Side-chain changes in a nanobody against DICTH_1339

The target is the putative regulatory protein DICTH_1339 from Dictyoglomus thermophilum: MKLVNIGFGNMVVSSRIVAIISPDSAPIKRFLSDAKTRNELIDATYGRKTRAVLVLDSGHIVLSALHPETIAARIEGGDKEEESY

The starting binder is a 125-residue nanobody: EVQLVESGGRLVRTGGSLRLSCAASGYTIRNSVMGWFRQAPGKEREVVAAIILIWDLTWYADSVKGRFTISRDNAKNTVYLQMNSLKPEDTAVYYCARALGKLSGDEFSFRQIYWGQGTQVTVSS

Here is the predicted structure of the unmutated complex.
């Protein structure tokens, strides 16, 4: 069970991440709007371009400026989570 | 402890229908990614269908598209696979899985994190 740095020192428990979505997917814009309306959208980009949309098992959506493959590698590698700042 | 228990596999004739069930315990499926894999004799395990439950966003392998439907019942904490127009090529052990989903553009990939023991589906000529 490990923490994953999703940018700017923001940490998420890796087992809580159920999906990693590229923002260029057509359905994602509606899903983000719905999450925002429900106050379930967490913006962890700090104003940078959103590169990954994380779906958590709580139903929250987290926006990250890290590339999806970077986050996926940190989750799948396990031990790389400690390389985060 | 997370457990996934598949059921419903049996012998059916070509053209028949079958519904598989996957009862989950140890977690609530409501906001997870779930899927069905299958493994035919002598072949590698392949993804058949997946669902991002919070969005009801489904994906199907081309070989089953139009014939299989993944669904869920949150109250029973259960995911289903409805299989219609079955072919001998659908013969396999079917596994339910909790997974990590990745969606980039129109490409979906799916890596299982937990899976069950499987249920055998046999489609006879």
């Amino acid at each position: 069970m490990k923490l994953v740095n999703i940018g700017f020192g923001n940490m998420v428990v890796s087992s809580r991440i159920v999906a990693i979505i590229s923002p260029d997917s057509a359905p994602i814009k509606r899903f983000l709007s719905d999450a925002k309306t429900r106050n379930e959208l967490i913006d962890a980009t700090y104003g940078r371009k959103t590169r990954a949309v994380l779906v958590l098992d709580s139903g929250h959506i987290v926006l990250s400026a890290l590339h999806p493959e970077t986050i996926a590698a940190r989750i799948e590698g396990g031990d790389k989570e400690e390389e985060s700042y | 402890e997370v457990q996934l228990v598949e059921s419903g596999g049996r012998l059916v004739r070509t053209g028949g229908s079958l519904r598989l069930s996957c009862a989950a315990s140890g977690y609530t499926i409501r906001n997870s990614v779930m899927g069905w894999f299958r493994q035919a004799p002598g072949k590698e395990r392949e993804v058949v269908a997946a669902i991002i439950l919070i969005w009801d966003l489904t994906w199907y392998a081309d070989s089953v598209k139009g014939r299989f439907t993944i669904s869920r019942d949150n109250a029973k904490n259960t995911v289903y696979l409805q299989m219609n127009s079955l072919k001998p090529e659908d013969t396999a052990v079917y596994y339910c899985a909790r997974a990590l989903g990745k969606l980039s553009g129109d490409e979906f990939s799916f890596r299982q994190i937990y899976w069950g023991q499987g249920t055998q589906v046999t489609v006879s000529s």

The site centres on a target strand running from Val18 to Ile21. Nearby lie the target's hydrophobic Ile28, Phe31, Val55 and Ile61, a turn around Asp57, and a helix spanning Pro68 to Glu76. All three of the nanobody's binding loops, CDR1 to CDR3, reach this surface. Numbering is sequential along each chain and follows no antibody scheme.

Every structure and outcome here is a computed prediction, untested by experiment. Each round compares a variant with the best design so far, called the reference.

Q: Does Val33Thr + Leu57Ile improve predicted binding to the target?

A: Yes, and the pair enters the reference. In CDR1, Val33 rests against target Val18, while the similarly shaped threonine adds a hydroxyl that hydrogen-bonds to that residue's backbone. In CDR2, position 57 goes from grazing target Phe31 to grazing Ile21. Binder Ile52 gains packing on target Ala19 and Ile21, though binder Arg98 loses its salt bridge to target Asp57. The new hydrogen bond may help, but neither change is tested alone.

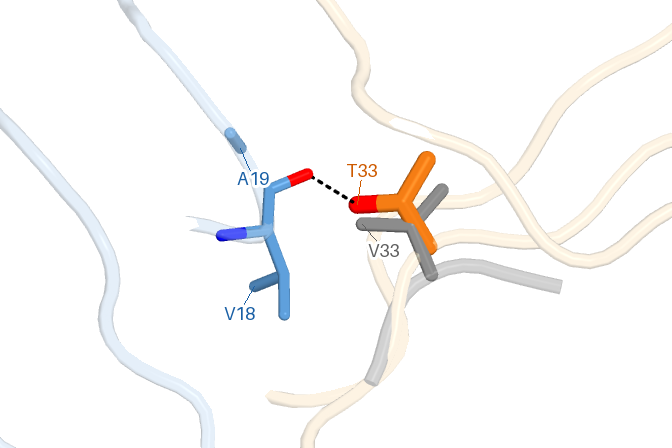
Val33Thr beside target Val18 and Ala19, with the old side chain gray, the new one orange and target residues blue. Dashes in these pictures mark polar contacts in a single prediction; only those that persist from model to model count as bonds in the text.

Q: Does predicted binding rise after Asn31Thr?

A: No, it falls, so Asn31 stays. Both CDR1 residues touch target Asp57, but here only asparagine hydrogen-bonds to its backbone. Binder Trp55 also slips off target Ile21 and Val55, so the cost may extend beyond the missing bond.

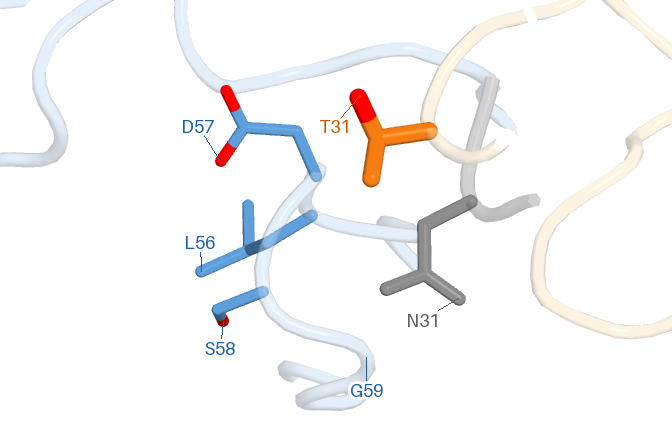
Asn31Thr beside target Leu56, Asp57, Ser58 and Gly59.

Q: What's the computed binding outcome of Ile54Leu?

A: An improvement, which is carried forward. This CDR2 position lies against target Gly59 before and after. Leucine branches farther from the backbone and may fit more comfortably, but the contacts do not explain the gain.

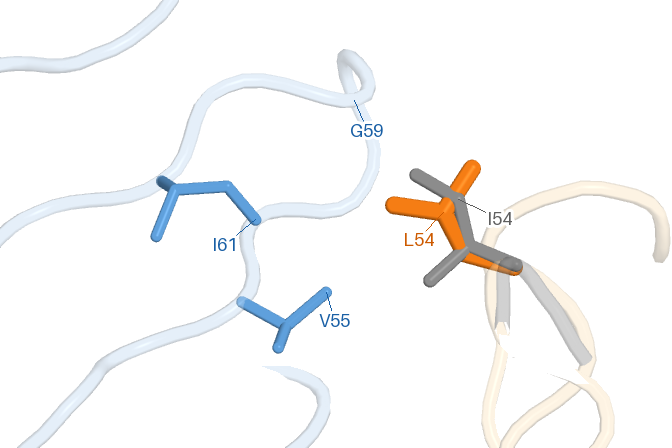
Ile54Leu beside target Val55, Gly59 and Ile61.

Q: What's the verdict on Leu103Gln + Gly105Thr?

A: Unfavorable, with far weaker predicted binding. In the reference, Leu103 of CDR3 makes backbone hydrogen bonds with target Ile20 and Ser22 and packs against Ile21 and Ser25. The backbone of binder Gly105 also bonds to target Ser25. The variant cannot be placed reliably, so its contacts are unknown, and neither change can be singled out.

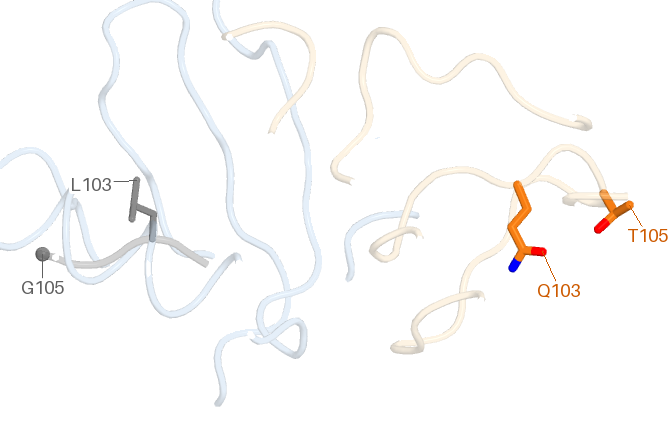
Leu103Gln + Gly105Thr, with the old binder overlaid on the new pose.

Q: Does Trp55Ile confer improved recognition of the target?

A: No, predicted recognition is about the same, and tryptophan stays. From CDR2, its broad ring reaches target Ile21, Ile28, Phe31, Val55 and Ile61, whereas isoleucine reaches only Phe31. Neighbours may compensate, as binder Ile52 picks up target Val55 and binder Ile57 picks up Phe31.

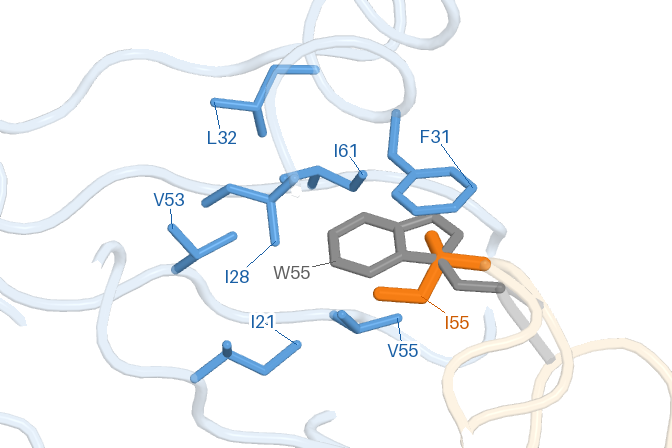
Trp55Ile among target residues including Ile21, Ile28, Phe31, Val55 and Ile61.

Q: Is this binder improved by Leu103Tyr?

A: It appears not; predicted binding is far worse. Tyrosine keeps the backbone bonds to target Ile20 and Ser22 but loses touch with Ser25. Binder Gly105 also loses its bond to that serine, and binder Ile52 leaves target Ala19 and Ile21. In this reference, the larger ring seems to disturb its surroundings.

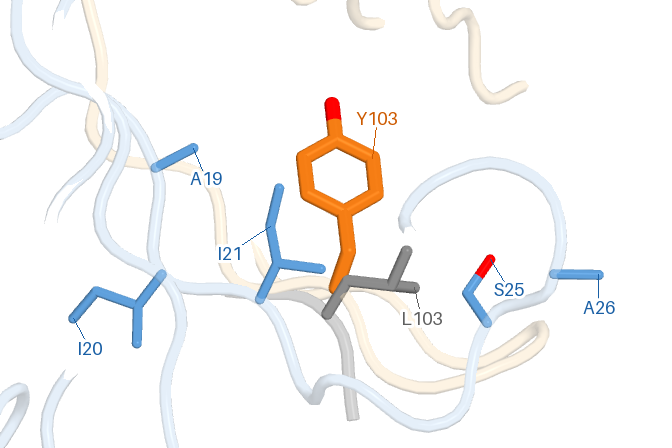
Leu103Tyr beside target Ala19, Ile20, Ile21, Ser25 and Ala26.

Q: Does Gly105Asn improve modelled binding?

A: No, it's roughly neutral, and glycine stays. The hydrogen bond to target Ser25 comes from the binder's backbone and survives the change, which may be why the added side chain matters little.

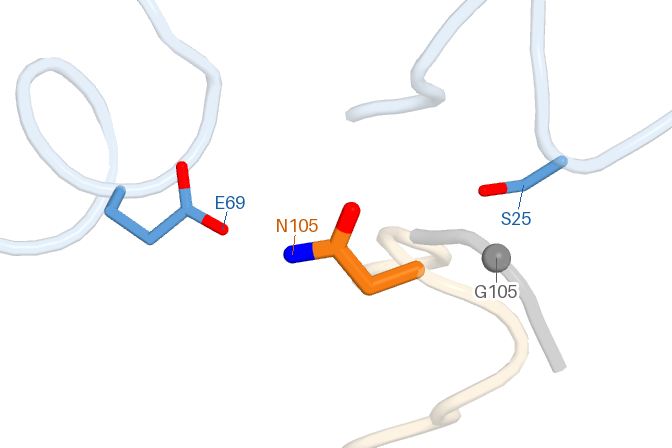
Gly105Asn beside target Ser25 and Glu69.

Q: Does expected binding rise after Arg111Lys?

A: No, it stays flat, and arginine remains. Arg111 of CDR3 lies against target Glu76, while lysine forms a salt bridge with it. Both offer a long, positively charged side chain to this acidic residue.

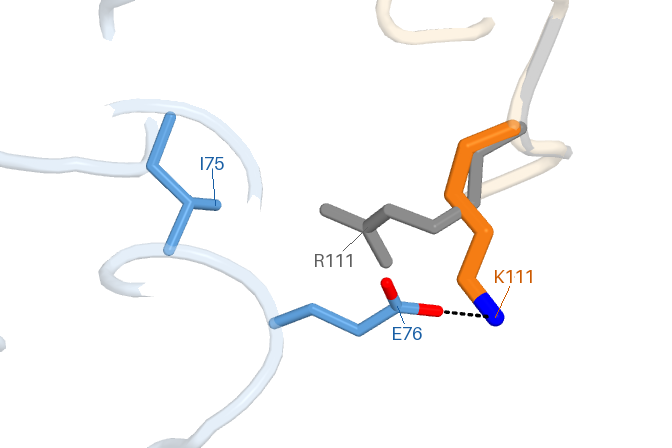
Arg111Lys beside target Ile75 and Glu76.

Q: What's the predicted binding outcome of Lys102Val?

A: A large improvement, and valine joins the reference. The CDR3 lysine packs against target Pro68, whereas valine only brushes Ile20, Pro68 and Ala72. Elsewhere, binder Trp55 gains target Val53. These modest shifts hardly explain the size of the gain. Possibly it helps to remove a charge beside a nonpolar patch, or valine's preference for an extended backbone steadies the pairing with the target strand.

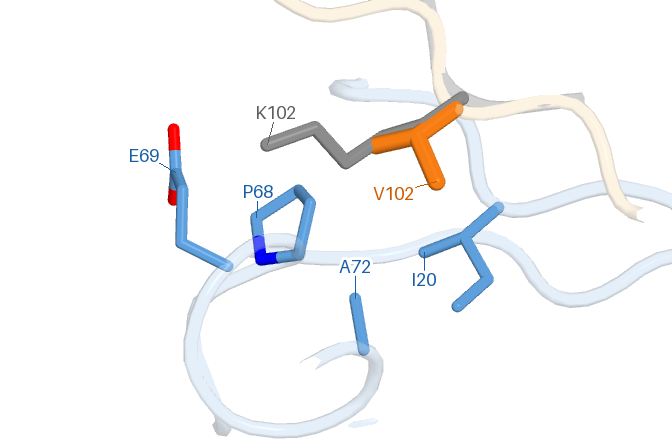
Lys102Val beside target Ile20, Pro68, Glu69 and Ala72.

Q: What's the verdict on Asn31Arg?

A: Indifferent, with no real change in computed binding. Arginine stretches across target Asp57, Ser58 and Gly59, bonding to the backbone of Ser58 instead of Asp57. Binder Arg111 meanwhile loses a salt bridge to target Glu76. The wider contact brings no net benefit, and asparagine stays.

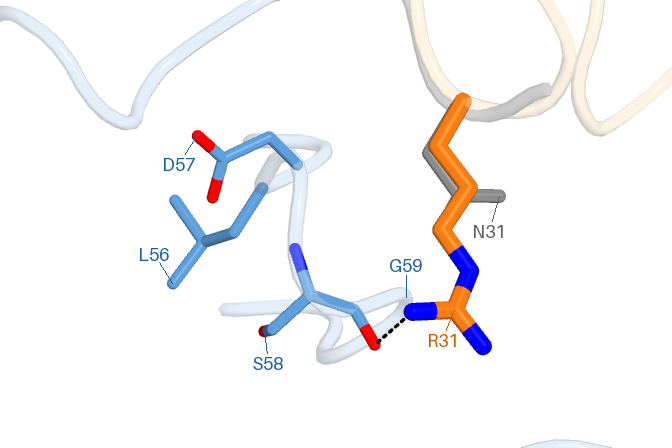
Asn31Arg beside target Leu56, Asp57, Ser58 and Gly59.

Q: Does Leu54Phe + Gln112Ile confer improved recognition?

A: No, predicted recognition worsens sharply. In the reference, binder Leu54 sits against target Val55 and Gly59, and Gln112 of CDR3 against target Ile75. The variant has no dependable binding position. A phenyl ring might crowd the site, but either change could be responsible.

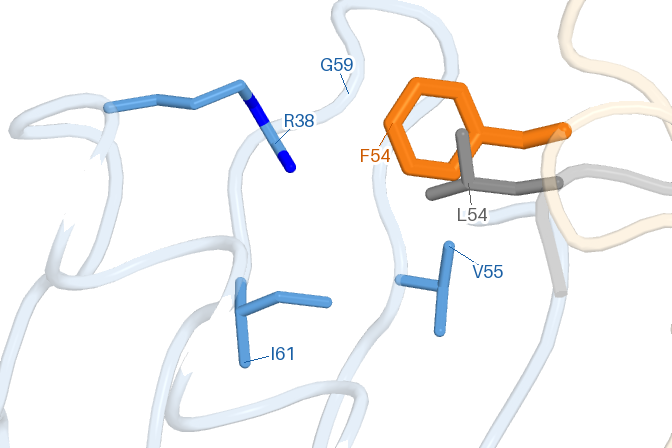
Leu54Phe with target Arg38, Val55, Gly59 and Ile61.

Q: Is this binder improved by Gly101Ala + Val102Leu?

A: It appears not; modelled binding worsens. Alanine keeps glycine's backbone bonds to target Val18 and Ile20 and adds contact with Ala19. Leucine packs against target Ile20, Pro68 and Ala72, which valine only skims. However, binder Leu54 loses target Val55, and binder Trp55 loses target Leu32 and Val53. Extra bulk in CDR3 may shift CDR2, though the two changes cannot be separated.

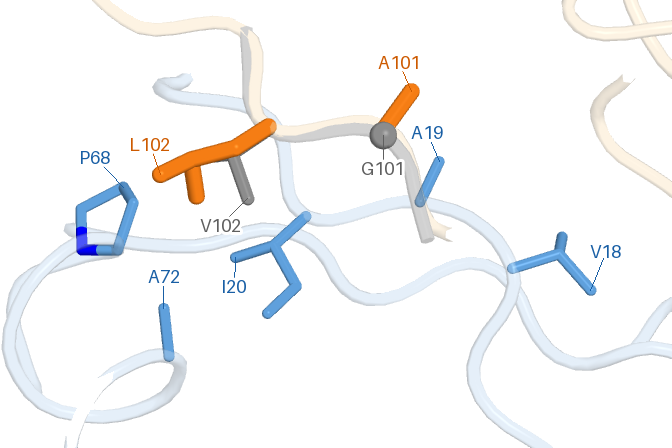
Gly101Ala + Val102Leu beside target Val18, Ala19, Ile20, Pro68 and Ala72.

Q: Does Ala99Val improve predicted binding?

A: No, it's roughly neutral, so alanine stays. Either residue at this CDR3 position only grazes target Val18. Shifts elsewhere may cancel: binder Val102 settles onto target Ile20, for example, while binder Leu100 loses target Ile75.

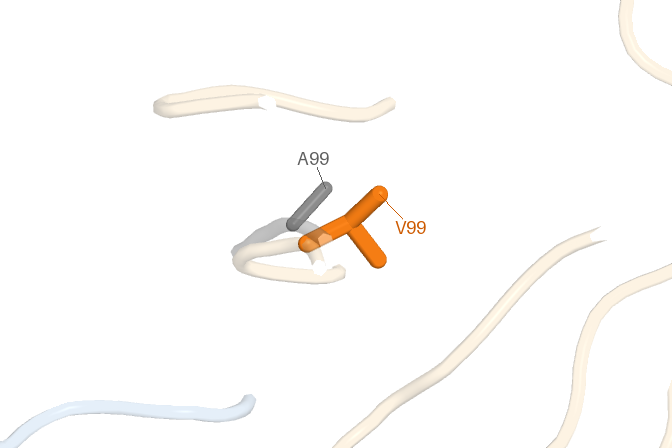
Ala99Val, with no target residue near enough to be drawn.

Q: Does computed binding rise after Asn31Thr in the present reference?

A: No, it stays flat, and Asn31 is kept. With Leu54 and Val102 now in the binder, threonine preserves both the packing on target Asp57 and the hydrogen bond to its backbone. That fits the idea that losing the bond contributes to the drop in the second round.

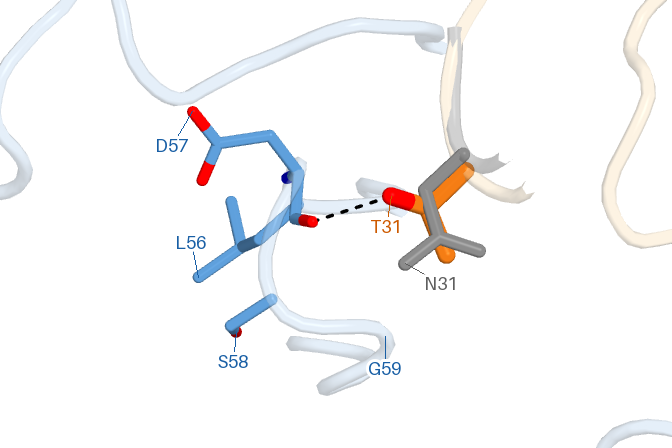
Asn31Thr beside target residues Leu56 to Gly59.

Q: What's the predicted binding outcome of Trp55Val?

A: No meaningful shift, and the reference stands. Of the broad hydrophobic patch that tryptophan covers, valine retains only target Phe31. As with Trp55Ile, binder Ile57 comes into contact with Phe31 and may partly compensate.

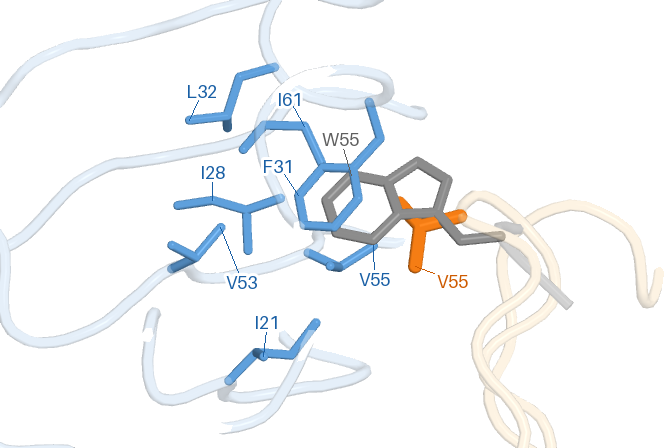
Trp55Val among target residues including Ile21, Phe31, Leu32, Val53 and Ile61.

Q: What's the verdict on Trp55Tyr?

A: Unfavorable, with weaker expected binding. Tyrosine keeps target Phe31, Val55 and Ile61 but loses Ile21, Ile28, Leu32 and Val53. Lost packing alone cannot explain this, since valine loses more without penalty. Perhaps the tyrosine hydroxyl is poorly suited to these nonpolar surroundings.

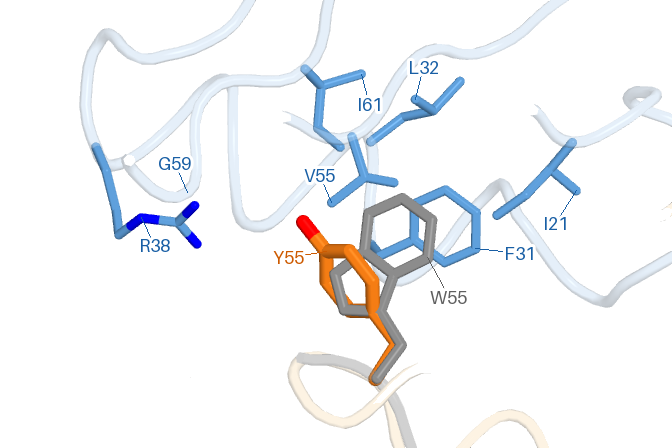
Trp55Tyr among target residues including Ile21, Phe31, Arg38, Val55 and Ile61.

Q: Is the present reference improved by Leu103Tyr?

A: It appears not; predicted binding is about level. This time tyrosine keeps leucine's backbone bonds and its packing on target Ile21 and Ser25, adding hydrogen bonds with Ser25 and contact with Ala26. The reference differs from that of the sixth round only by Lys102Val, which suggests that the neighbouring valine helps the loop accommodate the ring.

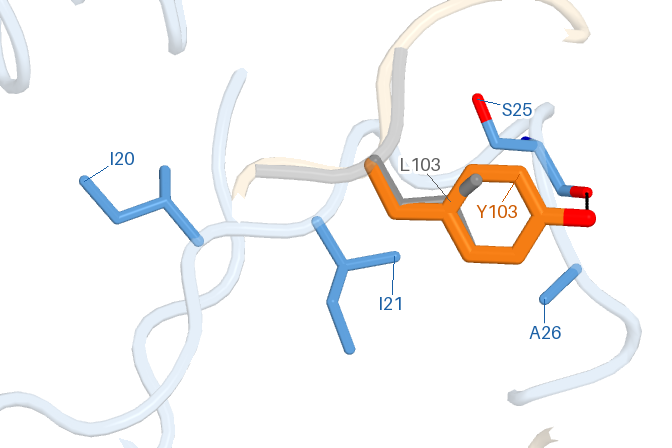
Leu103Tyr beside target Ile20, Ile21, Ser25 and Ala26.

The best design of the series carries Val33Thr + Ile54Leu + Leu57Ile + Lys102Val. It has a confidently modelled interface and is predicted to bind far better than the start.

Its sequence is: EVQLVESGGRLVRTGGSLRLSCAASGYTIRNSTMGWFRQAPGKEREVVAAIILLWDITWYADSVKGRFTISRDNAKNTVYLQMNSLKPEDTAVYYCARALGVLSGDEFSFRQIYWGQGTQVTVSS

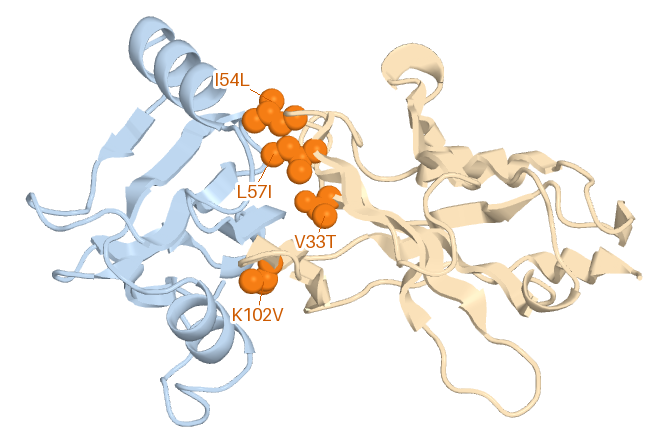
The final complex, with the target pale blue, the binder pale orange and the side chains that differ from the start as orange spheres.

What, then, does this target want? The predictions favor a CDR3 whose backbone at positions 101 and 103 pairs with target Val18, Ile20 and Ser22, with binder Leu100 and Leu103 packing alongside. Valine in place of lysine at 102 gives the clearest single gain. In CDR2, they favor leucine at 54 and a hydrophobic residue at 55 facing target Phe31, where tryptophan, isoleucine and valine fare similarly. In CDR1, they favor side chains that hydrogen-bond to the target backbone: Asn31, and Thr33, which is tested only together with Ile57. Either arginine or lysine at binder position 111 suits target Glu76.

The predictions disfavor tyrosine at binder position 55, and tyrosine at 103 when lysine occupies 102. They also count against Gly101Ala + Val102Leu, Leu103Gln + Gly105Thr and Leu54Phe + Gln112Ile as pairs, and Thr31 is neutral at best. Added contact alone is a poor guide here, so each side chain needs judging alongside its neighbours.